# Reading Mutations at an Antibody Interface

The target is a helix-turn-helix domain protein from Alphaproteobacteria.

Target sequence: MLAKMGQAQSSETTELRQAAGAWMREAREARGISQRELAKLLQLDYYTFISQLENGRGRIPPNRYRDWAEALGMDHKIFAKQLLMYYDPVTYEILFADDVTAAGHQEG

Starting antibody Fv, numbered sequentially along each chain: VH: QITLKESGPTLVKPTQTLTLTCTVSGFSLIAYLMNWIRQPPGKALEWLGVILTPIFIRYNAAFMSRLTITKDNSKNQVVLTMNNMDPVDTATYYCARNTGGIISSRFGYWGQGTLVTVSS VL: DIQMTQSPSSLSASVGDRVTITCKASQDISDNLAWYQQKPGKAPKLLIYDASTRATGVPDRFSGSGYGTDFTFTISSLQPEDIATYFCQQGGRYPVTFGQGTKLEIK

A model of the two together, with the target as the first chain:
């Protein structure tokens, strides 16, 4: 028995943060830049924040989304929507997932 | 290099339960939307469903009463279970990854496909 | 669900010809449209996504255009290896839906 530490919702939040981190690392590597180079583009004092984010610790502050999108060479809307999926999947589903709204399918 | 491979091929009888395993490599499974898509012989592709996490799963309504998709990130596996199989479910079944880890469904990476035959 | 109506259902053309296939969505999907090539016994191969962006490694002769509900896929100069079935796919809304395909043969 290995995973006794977190609550079910804590465990799912951890998985989503790991998913976001893996996605960010792949985006950075696709651009061919190191964590240090990304930190310079973002004007961060230390690259360890990027290392922590890529390992699923913490989150990108919302007021920096535009800067991060530009540093990673991504469209701002695509970047923000992707992070919303990882950081707040409930809101993401409300805004972007198709609902079955036909009277017979919606449970009210 | 990114690879996806479905288990099989599989022969099942009507009413039996189908279980398919997609084994992946070359990417961090946890980060990506993973899909099951099938193609009956000579017909169009049919999307069955997608999973990112246990709380982010979508099924095609036509199949959702019979369909379960699960993901084991530690084993690099995505599993499809489909109950109450019928001969009309005979098809090639594919697992596919979204091209990016993102919201718009476009499938840049596919398994080779596995034939599922349902016959009495 | 969004229906994808593709035309023509089959097409025969000569090497070097310009080939055009159309796809119509029953609802506005913005640019969330992909085109795939599928050869017999093989998985689909993504050629075009976001209506007009070529996937990595796809030759320049393949192109796509459109926005909203009406989309066009073009092969500017048909090559012998382009014998295949071509599908459009909308990815803007669940469930993901595909066109019925256009079977392309070379005369």
């Amino acid at each position: 028995m290995l995973a006794k530490m977190g609550q079910a919702q804590s465990s799912e939040t951890t998985e989503l943060r790991q998913a976001a981190g893996a996605w960010m690392r792949e985006a950075r590597e696709a651009r061919g830049i190191s964590q240090r180079e990304l930190a310079k583009l973002l004007q961060l004092d230390y690259y360890t924040f990027i290392s922590q984010l890529e390992n699923g610790r913490g989150r990108i502050p919302p007021n920096r989304y535009r800067d991060w999108a530009e540093a990673l060479g991504m469209d701002h809307k695509i970047f923000a929507k992707q992070l919303l999926m990882y950081y707040d999947p409930v809101t993401y589903e409300i805004l972007f997932a198709d609902d079955v709204t036909a009277a017979g399918h919606q449970e009210g | 290099q990114i690879t996806l491979k479905e288990s099989g091929p599989t022969l099942v009888k009507p009413t039996q339960t189908l279980t398919l395993t997609c084994t992946v490599s070359g990417f961090s499974l946890i980060a990506y939307l993973m899909n099951w898509i099938r193609q009956p012989p000579g017909k169009a592709l049919e999307w069955l469903g997608v999973i990112l996490t246990p709380i982010f799963i979508r099924y095609n309504a036509a199949f959702m009463s019979r369909l379960t998709i699960t993901k084991d990130n530690s084993k690099n596996q995505v599993v499809l279970t489909m109950n109450n199989m019928d001969p009309v479910d005979t098809a090639t079944y594919y697992c596919a990854r979204n091209t990016g880890g993102i919201i718009s469904s476009r499938f840049g990476y596919w398994g080779q496909g596995t034939l599922v035959t349902v016959s009495s | 669900d969004i229906q994808m109506t593709q035309s023509p259902s089959s097409l025969s053309a000569s090497v070097g010809d310009r080939v055009t296939i159309t796809c119509k969505a029953s609802q506005d999907i913005s640019d969330n449209l992909a085109w795939y090539q599928q050869k017999p016994g093989k998985a689909p191969k993504l050629l075009i996504y976001d209506a007009s962006t070529r996937a990595t490694g796809v030759p320049d002769r393949f192109s796509g255009s459109g926005y909203g509900t009406d989309f066009t896929f073009t092969i500017s100069s048909l090559q012998p290896e382009d014998i295949a079935t071509y599908f459009c796919q909308q990815g803007g809304r669940y469930p993901v839906t595909f066109g019925q395909g256009t079977k392309l043969e070379i005369k």

All structures and binding effects here come from computer-modelled interfaces, and none is measured.

## Round 1: VH G100L

Does VH G100L gain or lose affinity for the target? It is predicted to gain, and becomes the parent sequence. The starting antibody cannot be placed reliably on the target, and the new CDR-H3 leucine makes no consistent contact, so contacts don't explain the gain. Replacing a flexible glycine may steady the loop.

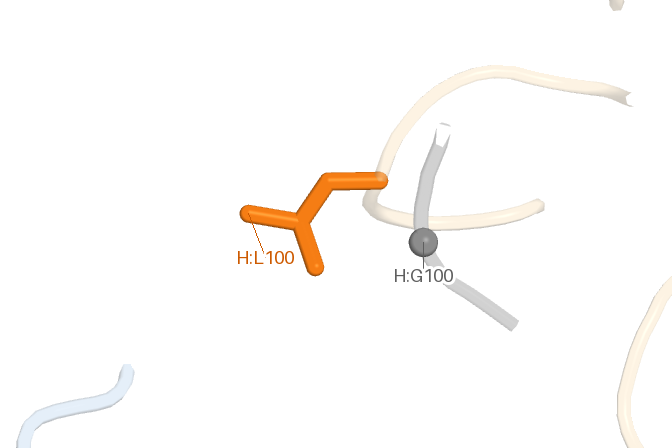
VH G100L, with the old side chain gray and the new one orange; target residues, blue in close-ups, are too distant to appear. These views use one predicted model apiece and draw its polar contacts as dashes; some don't hold up in repeat predictions, and the text doesn't count them.

## Round 2: VH P54K

Does VH P54K improve binding, or is it a liability? It is predicted to be neutral, so proline stays. This CDR-H2 proline grazes target Glu15, while lysine only brushes Glu12 and Glu15 despite its complementary charge. The antibody shifts and VL Arg93 gains a salt bridge to target Asp98, without net benefit.

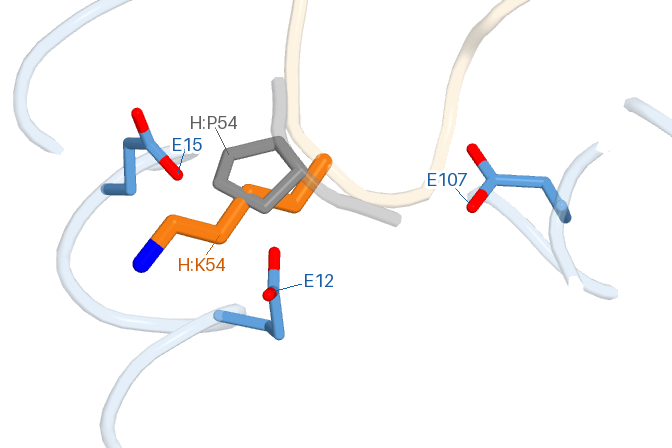
VH P54K with target Glu12, Glu15 and Glu107.

## Round 3: VH Y32R

What happens if we go with VH Y32R? Predicted binding gets much weaker. In CDR-H1, Tyr32 lies against target Glu26 and hydrogen-bonds to it. Arginine could in principle pair with that acid, yet the variant has no reliable placement, suggesting that charge cannot replace the ring.

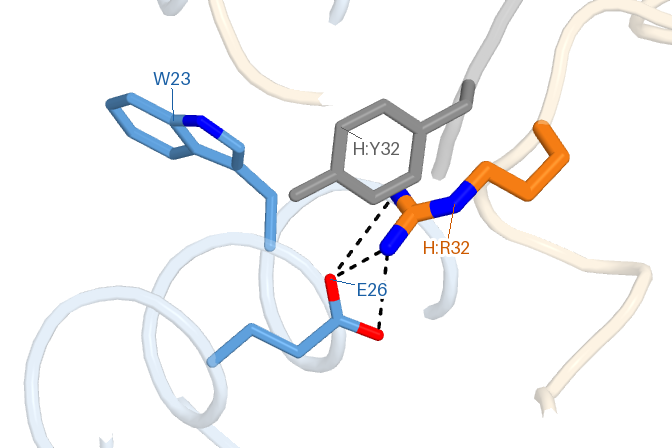
VH Y32R with target Trp23 and Glu26.

## Round 4: VH A31Y

What happens to binding in the VH A31Y variant? It is expected to drop sharply. VH Ala31 nestles against Ala22 and Trp23 on a target helix, and its backbone hydrogen-bonds to target Tyr86. With tyrosine no convincing complex emerges, probably because the ring needs too much room.

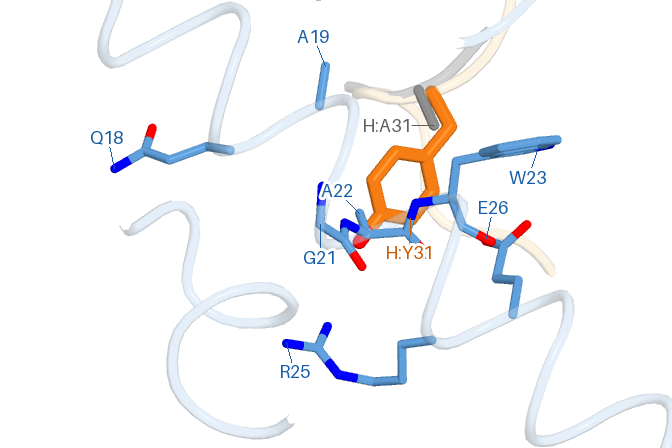
VH A31Y overlaid on the parent's pose, near target Ala19, Ala22 and Trp23.

## Round 5: VH Y32L

Is VH Y32L likely to strengthen binding? No, modelled binding is far weaker, and tyrosine stays. Leucine is hydrophobic but lacks the flat, hydroxyl-bearing ring that meets target Glu26, and the antibody's placement becomes uncertain. Taken with arginine, this suggests that the position needs an aromatic side chain.

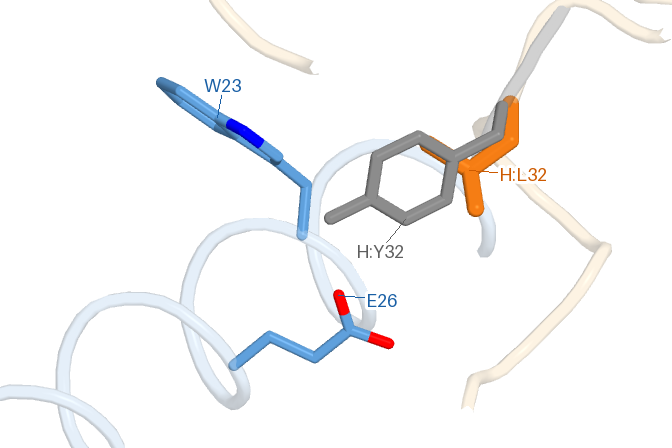
VH Y32L overlaid on the parent's pose, beside target Trp23 and Glu26.

## Round 6: VH I55R

Is it true, as a colleague might think, that VH I55R binds more poorly than the parent sequence? No, predicted binding is comparable, and the parent stands. The antibody repositions, but arginine rests against target Glu12 as isoleucine does, forming no salt bridge.

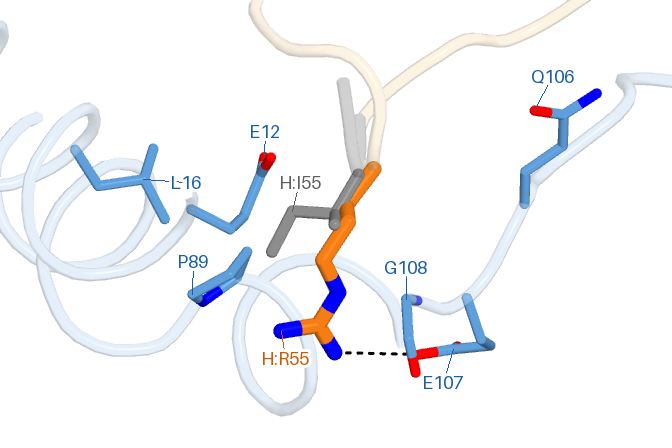
VH I55R with target Glu12, Leu16 and Pro89.

## Round 7: VL S30Y

Does VL S30Y gain or lose affinity? Neither; computed affinity is about the same, so serine stays. In CDR-L1, Ser30 has no lasting contact, whereas tyrosine meets target Gly104 and His105 in a shifted complex. These lie in a loop near the target's end, whose likely flexibility may make contact there worth little.

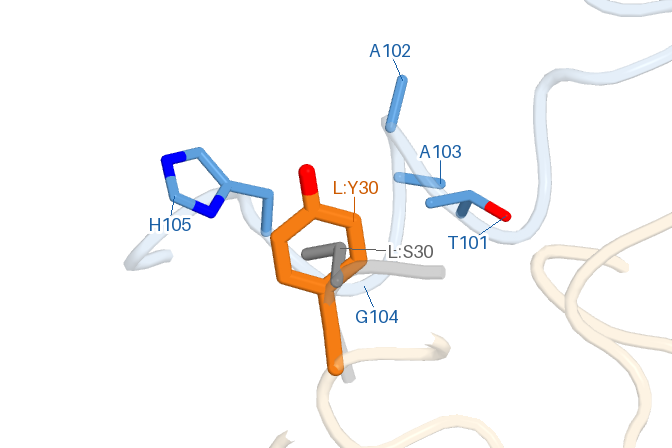
VL S30Y with target residues Thr101 through His105.

## Round 8: VH T53V

Does VH T53V improve binding, or is it a liability? It greatly improves predicted binding and joins the parent sequence. Threonine sits against target Leu16, while the similarly shaped valine only skims Glu15, Leu16 and Ala19.

The antibody resettles, however: VH Pro54 now presses on target Glu15 and VH Leu100 on target Trp23 and Ala27, although VH Leu52 loses its packing against target Met85. Trading a hydroxyl for a methyl beside nonpolar residues may permit a better overall fit.

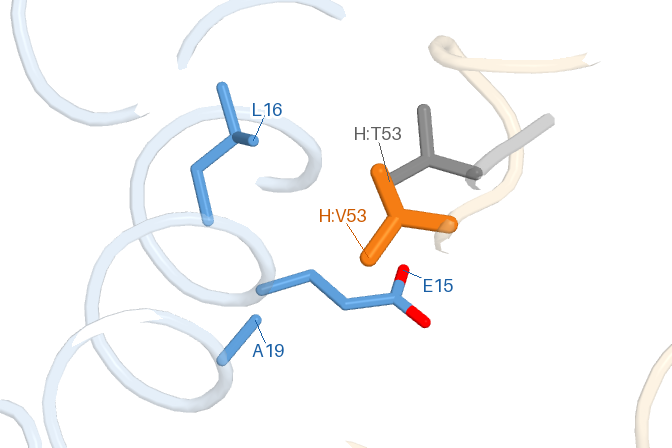
VH T53V with target Glu15, Leu16 and Ala19.

## Round 9: VH A31F/G101L/I102T and VL Q27K

What happens if we combine VH A31F/G101L/I102T with VL Q27K? Predicted binding gets much weaker, with no dependable complex, and none is kept. In the parent, VH Ala31 contacts target Ala22, VH Gly101 grazes target Trp23 and Gln82, and VL Gln27 has no steady partner. VH Ile102 lies against target Gln82, Met85 and Tyr92, with a backbone hydrogen bond to Gln82. Crowding at VH position 31 would echo round 4, but no mutation can be singled out.

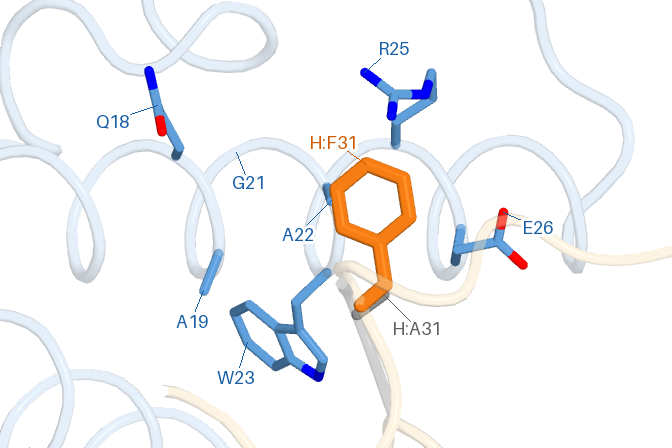
VH A31F overlaid on the parent's pose, near target Ala19, Ala22 and Trp23.

## Round 10: VH V53N

What happens to binding in the VH V53N variant? It is predicted to fall steeply, so valine stays. Valine's light contacts with target Glu15, Leu16 and Ala19 give way to an uncertain placement. Like threonine's hydroxyl, asparagine's amide may be too polar for this patch.

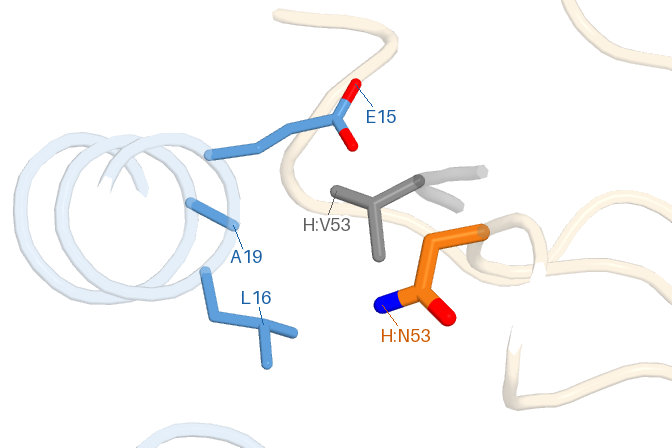
VH V53N with target Glu15, Leu16 and Ala19.

## Round 11: VH Y32F/I55R/G101N/I103F

Is VH Y32F/I55R/G101N/I103F likely to strengthen binding? Yes, the predicted gain is large, and all four enter the parent sequence.

VH Phe32 stays against target Glu26 without tyrosine's hydrogen bond, so the ring appears to matter more than the hydroxyl. Where VH Ile55 touches target Glu12, Leu16 and Pro89, arginine keeps Pro89 and forms salt bridges with Glu12 and Glu93. VH Asn101 reaches target Ile78, replacing glycine's faint contacts with Trp23 and Gln82. VH Phe103 covers target Lys81, Gln82 and Tyr92, where isoleucine meets Ile78 and Lys81.

Elsewhere, new backbone hydrogen bonds link VH Ser28 to target Glu26 and VH Leu100 to target Trp23. VH Arg58 loses its salt bridge to target Glu93, and VH Ile102 leaves target Met85 and Tyr92. The credit belongs to the set, particularly as I55R alone is neutral in an earlier parent.

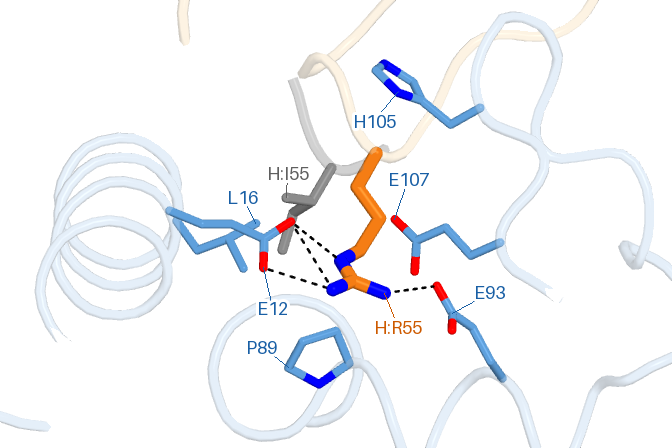
VH I55R with target Glu12, Pro89 and Glu93.

## Round 12: VH F56Y

Would you agree with a colleague who expects VH F56Y to bind more poorly than the parent sequence? Modelled binding is comparable, and phenylalanine stays. VH Phe56 leans on target Met85, whereas tyrosine just brushes target Tyr92. The contacts don't explain why this costs so little.

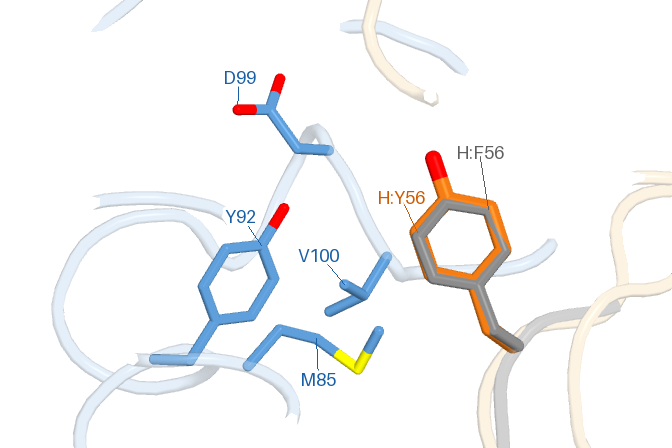
VH F56Y with target Met85, Tyr92, Asp99 and Val100.

## Round 13: VH F56L

Does VH F56L gain or lose affinity? It loses predicted affinity and is dropped. Leucine still meets target Met85, while VH Arg58 adds contact with target Ala102 and VH Phe103 with target Ile78. The contacts alone don't account for the loss, though tyrosine's tolerance suggests a preference for a broad aromatic face.

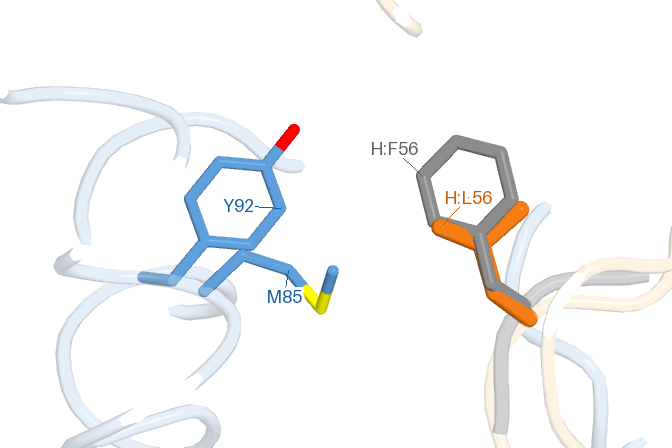
VH F56L with target Met85 and Tyr92.

## Round 14: VH S28R/I30L/L52G/N101Y

Does VH S28R/I30L/L52G/N101Y improve binding, or is it a liability? It is a serious predicted liability and is discarded. In a shifted complex, VH Arg28 touches target Ala22, giving up serine's packing and backbone hydrogen bond with Glu26. VH Leu30 retains isoleucine's contacts with target Gln18 and Ala19. VH Gly52 loses leucine's light touch on target Met85 and Tyr86, and VH Tyr101 reaches target Met74 as well as Ile78. This round alone cannot assign blame.

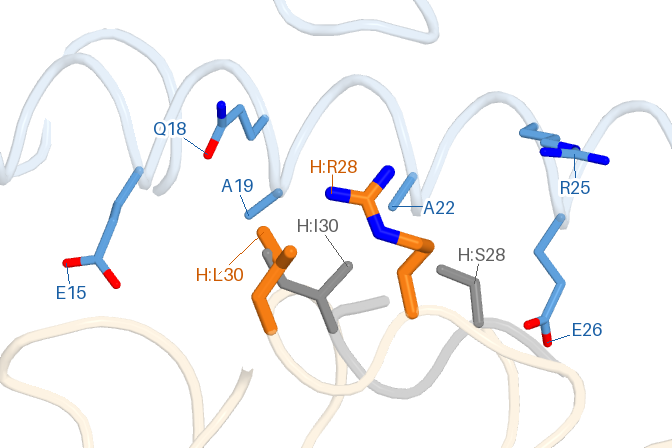
VH S28R/I30L with target Gln18, Ala19, Ala22 and Glu26.

## Round 15: VH L52G

What happens if we go with VH L52G alone? Predicted binding gets much weaker, so leucine stays. Its slight contacts with target Met85 and Tyr86 vanish and the antibody moves. VH Ala31 and Val53 gain contacts, but VH Ser28 leaves target Glu26 and VH Arg55 leaves target Pro89. Leucine may brace CDR-H2 in a way glycine cannot. This mutation could suffice to explain round 14, without showing that the other three are harmless.

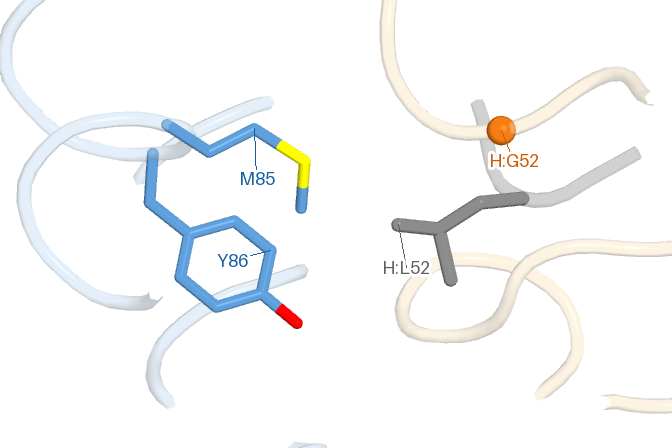
VH L52G with target Met85 and Tyr86.

## What this target wants

The best design comes from round 11, carries VH Y32F/T53V/I55R/G100L/G101N/I103F, and is predicted to bind far better than the start, through a confidently modelled interface.

Final sequence: VH: QITLKESGPTLVKPTQTLTLTCTVSGFSLIAFLMNWIRQPPGKALEWLGVILVPRFIRYNAAFMSRLTITKDNSKNQVVLTMNNMDPVDTATYYCARNTLNIFSSRFGYWGQGTLVTVSS VL: DIQMTQSPSSLSASVGDRVTITCKASQDISDNLAWYQQKPGKAPKLLIYDASTRATGVPDRFSGSGYGTDFTFTISSLQPEDIATYFCQQGGRYPVTFGQGTKLEIK

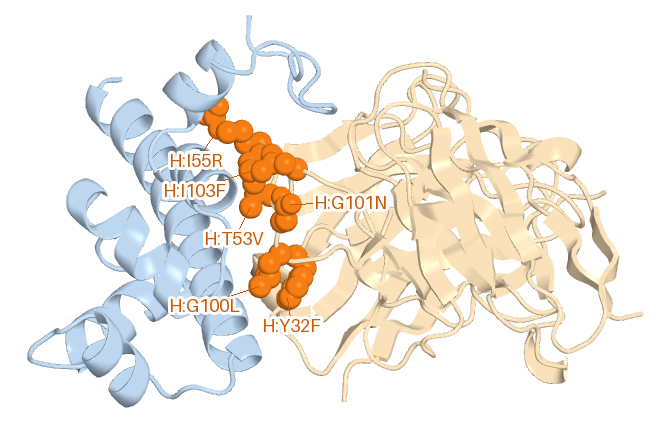
The final complex, with the target pale blue, the antibody pale orange and mutated side chains as orange spheres.

The predictions favor an interface carried by VH, mostly against the target's helices. In CDR-H1, they favor small Ala31 against target Ala22 and Trp23, and an aromatic residue at 32 against target Glu26. In CDR-H2, they favor nonpolar Leu52 and Val53, despite their sparse contacts, and an aromatic ring at 56. In CDR-H3, hydrophobic Leu100 suits target Trp23 and Ala27. VH Arg55, bridging target Glu12 and Glu93, and VH Asn101 and Phe103, near target Ile78 to Gln82, are supported only as a combination with VH Phe32.

In VH, the predictions argue against bulk at 31, loss of the ring at 32 or 56, glycine at 52 and polarity at 53.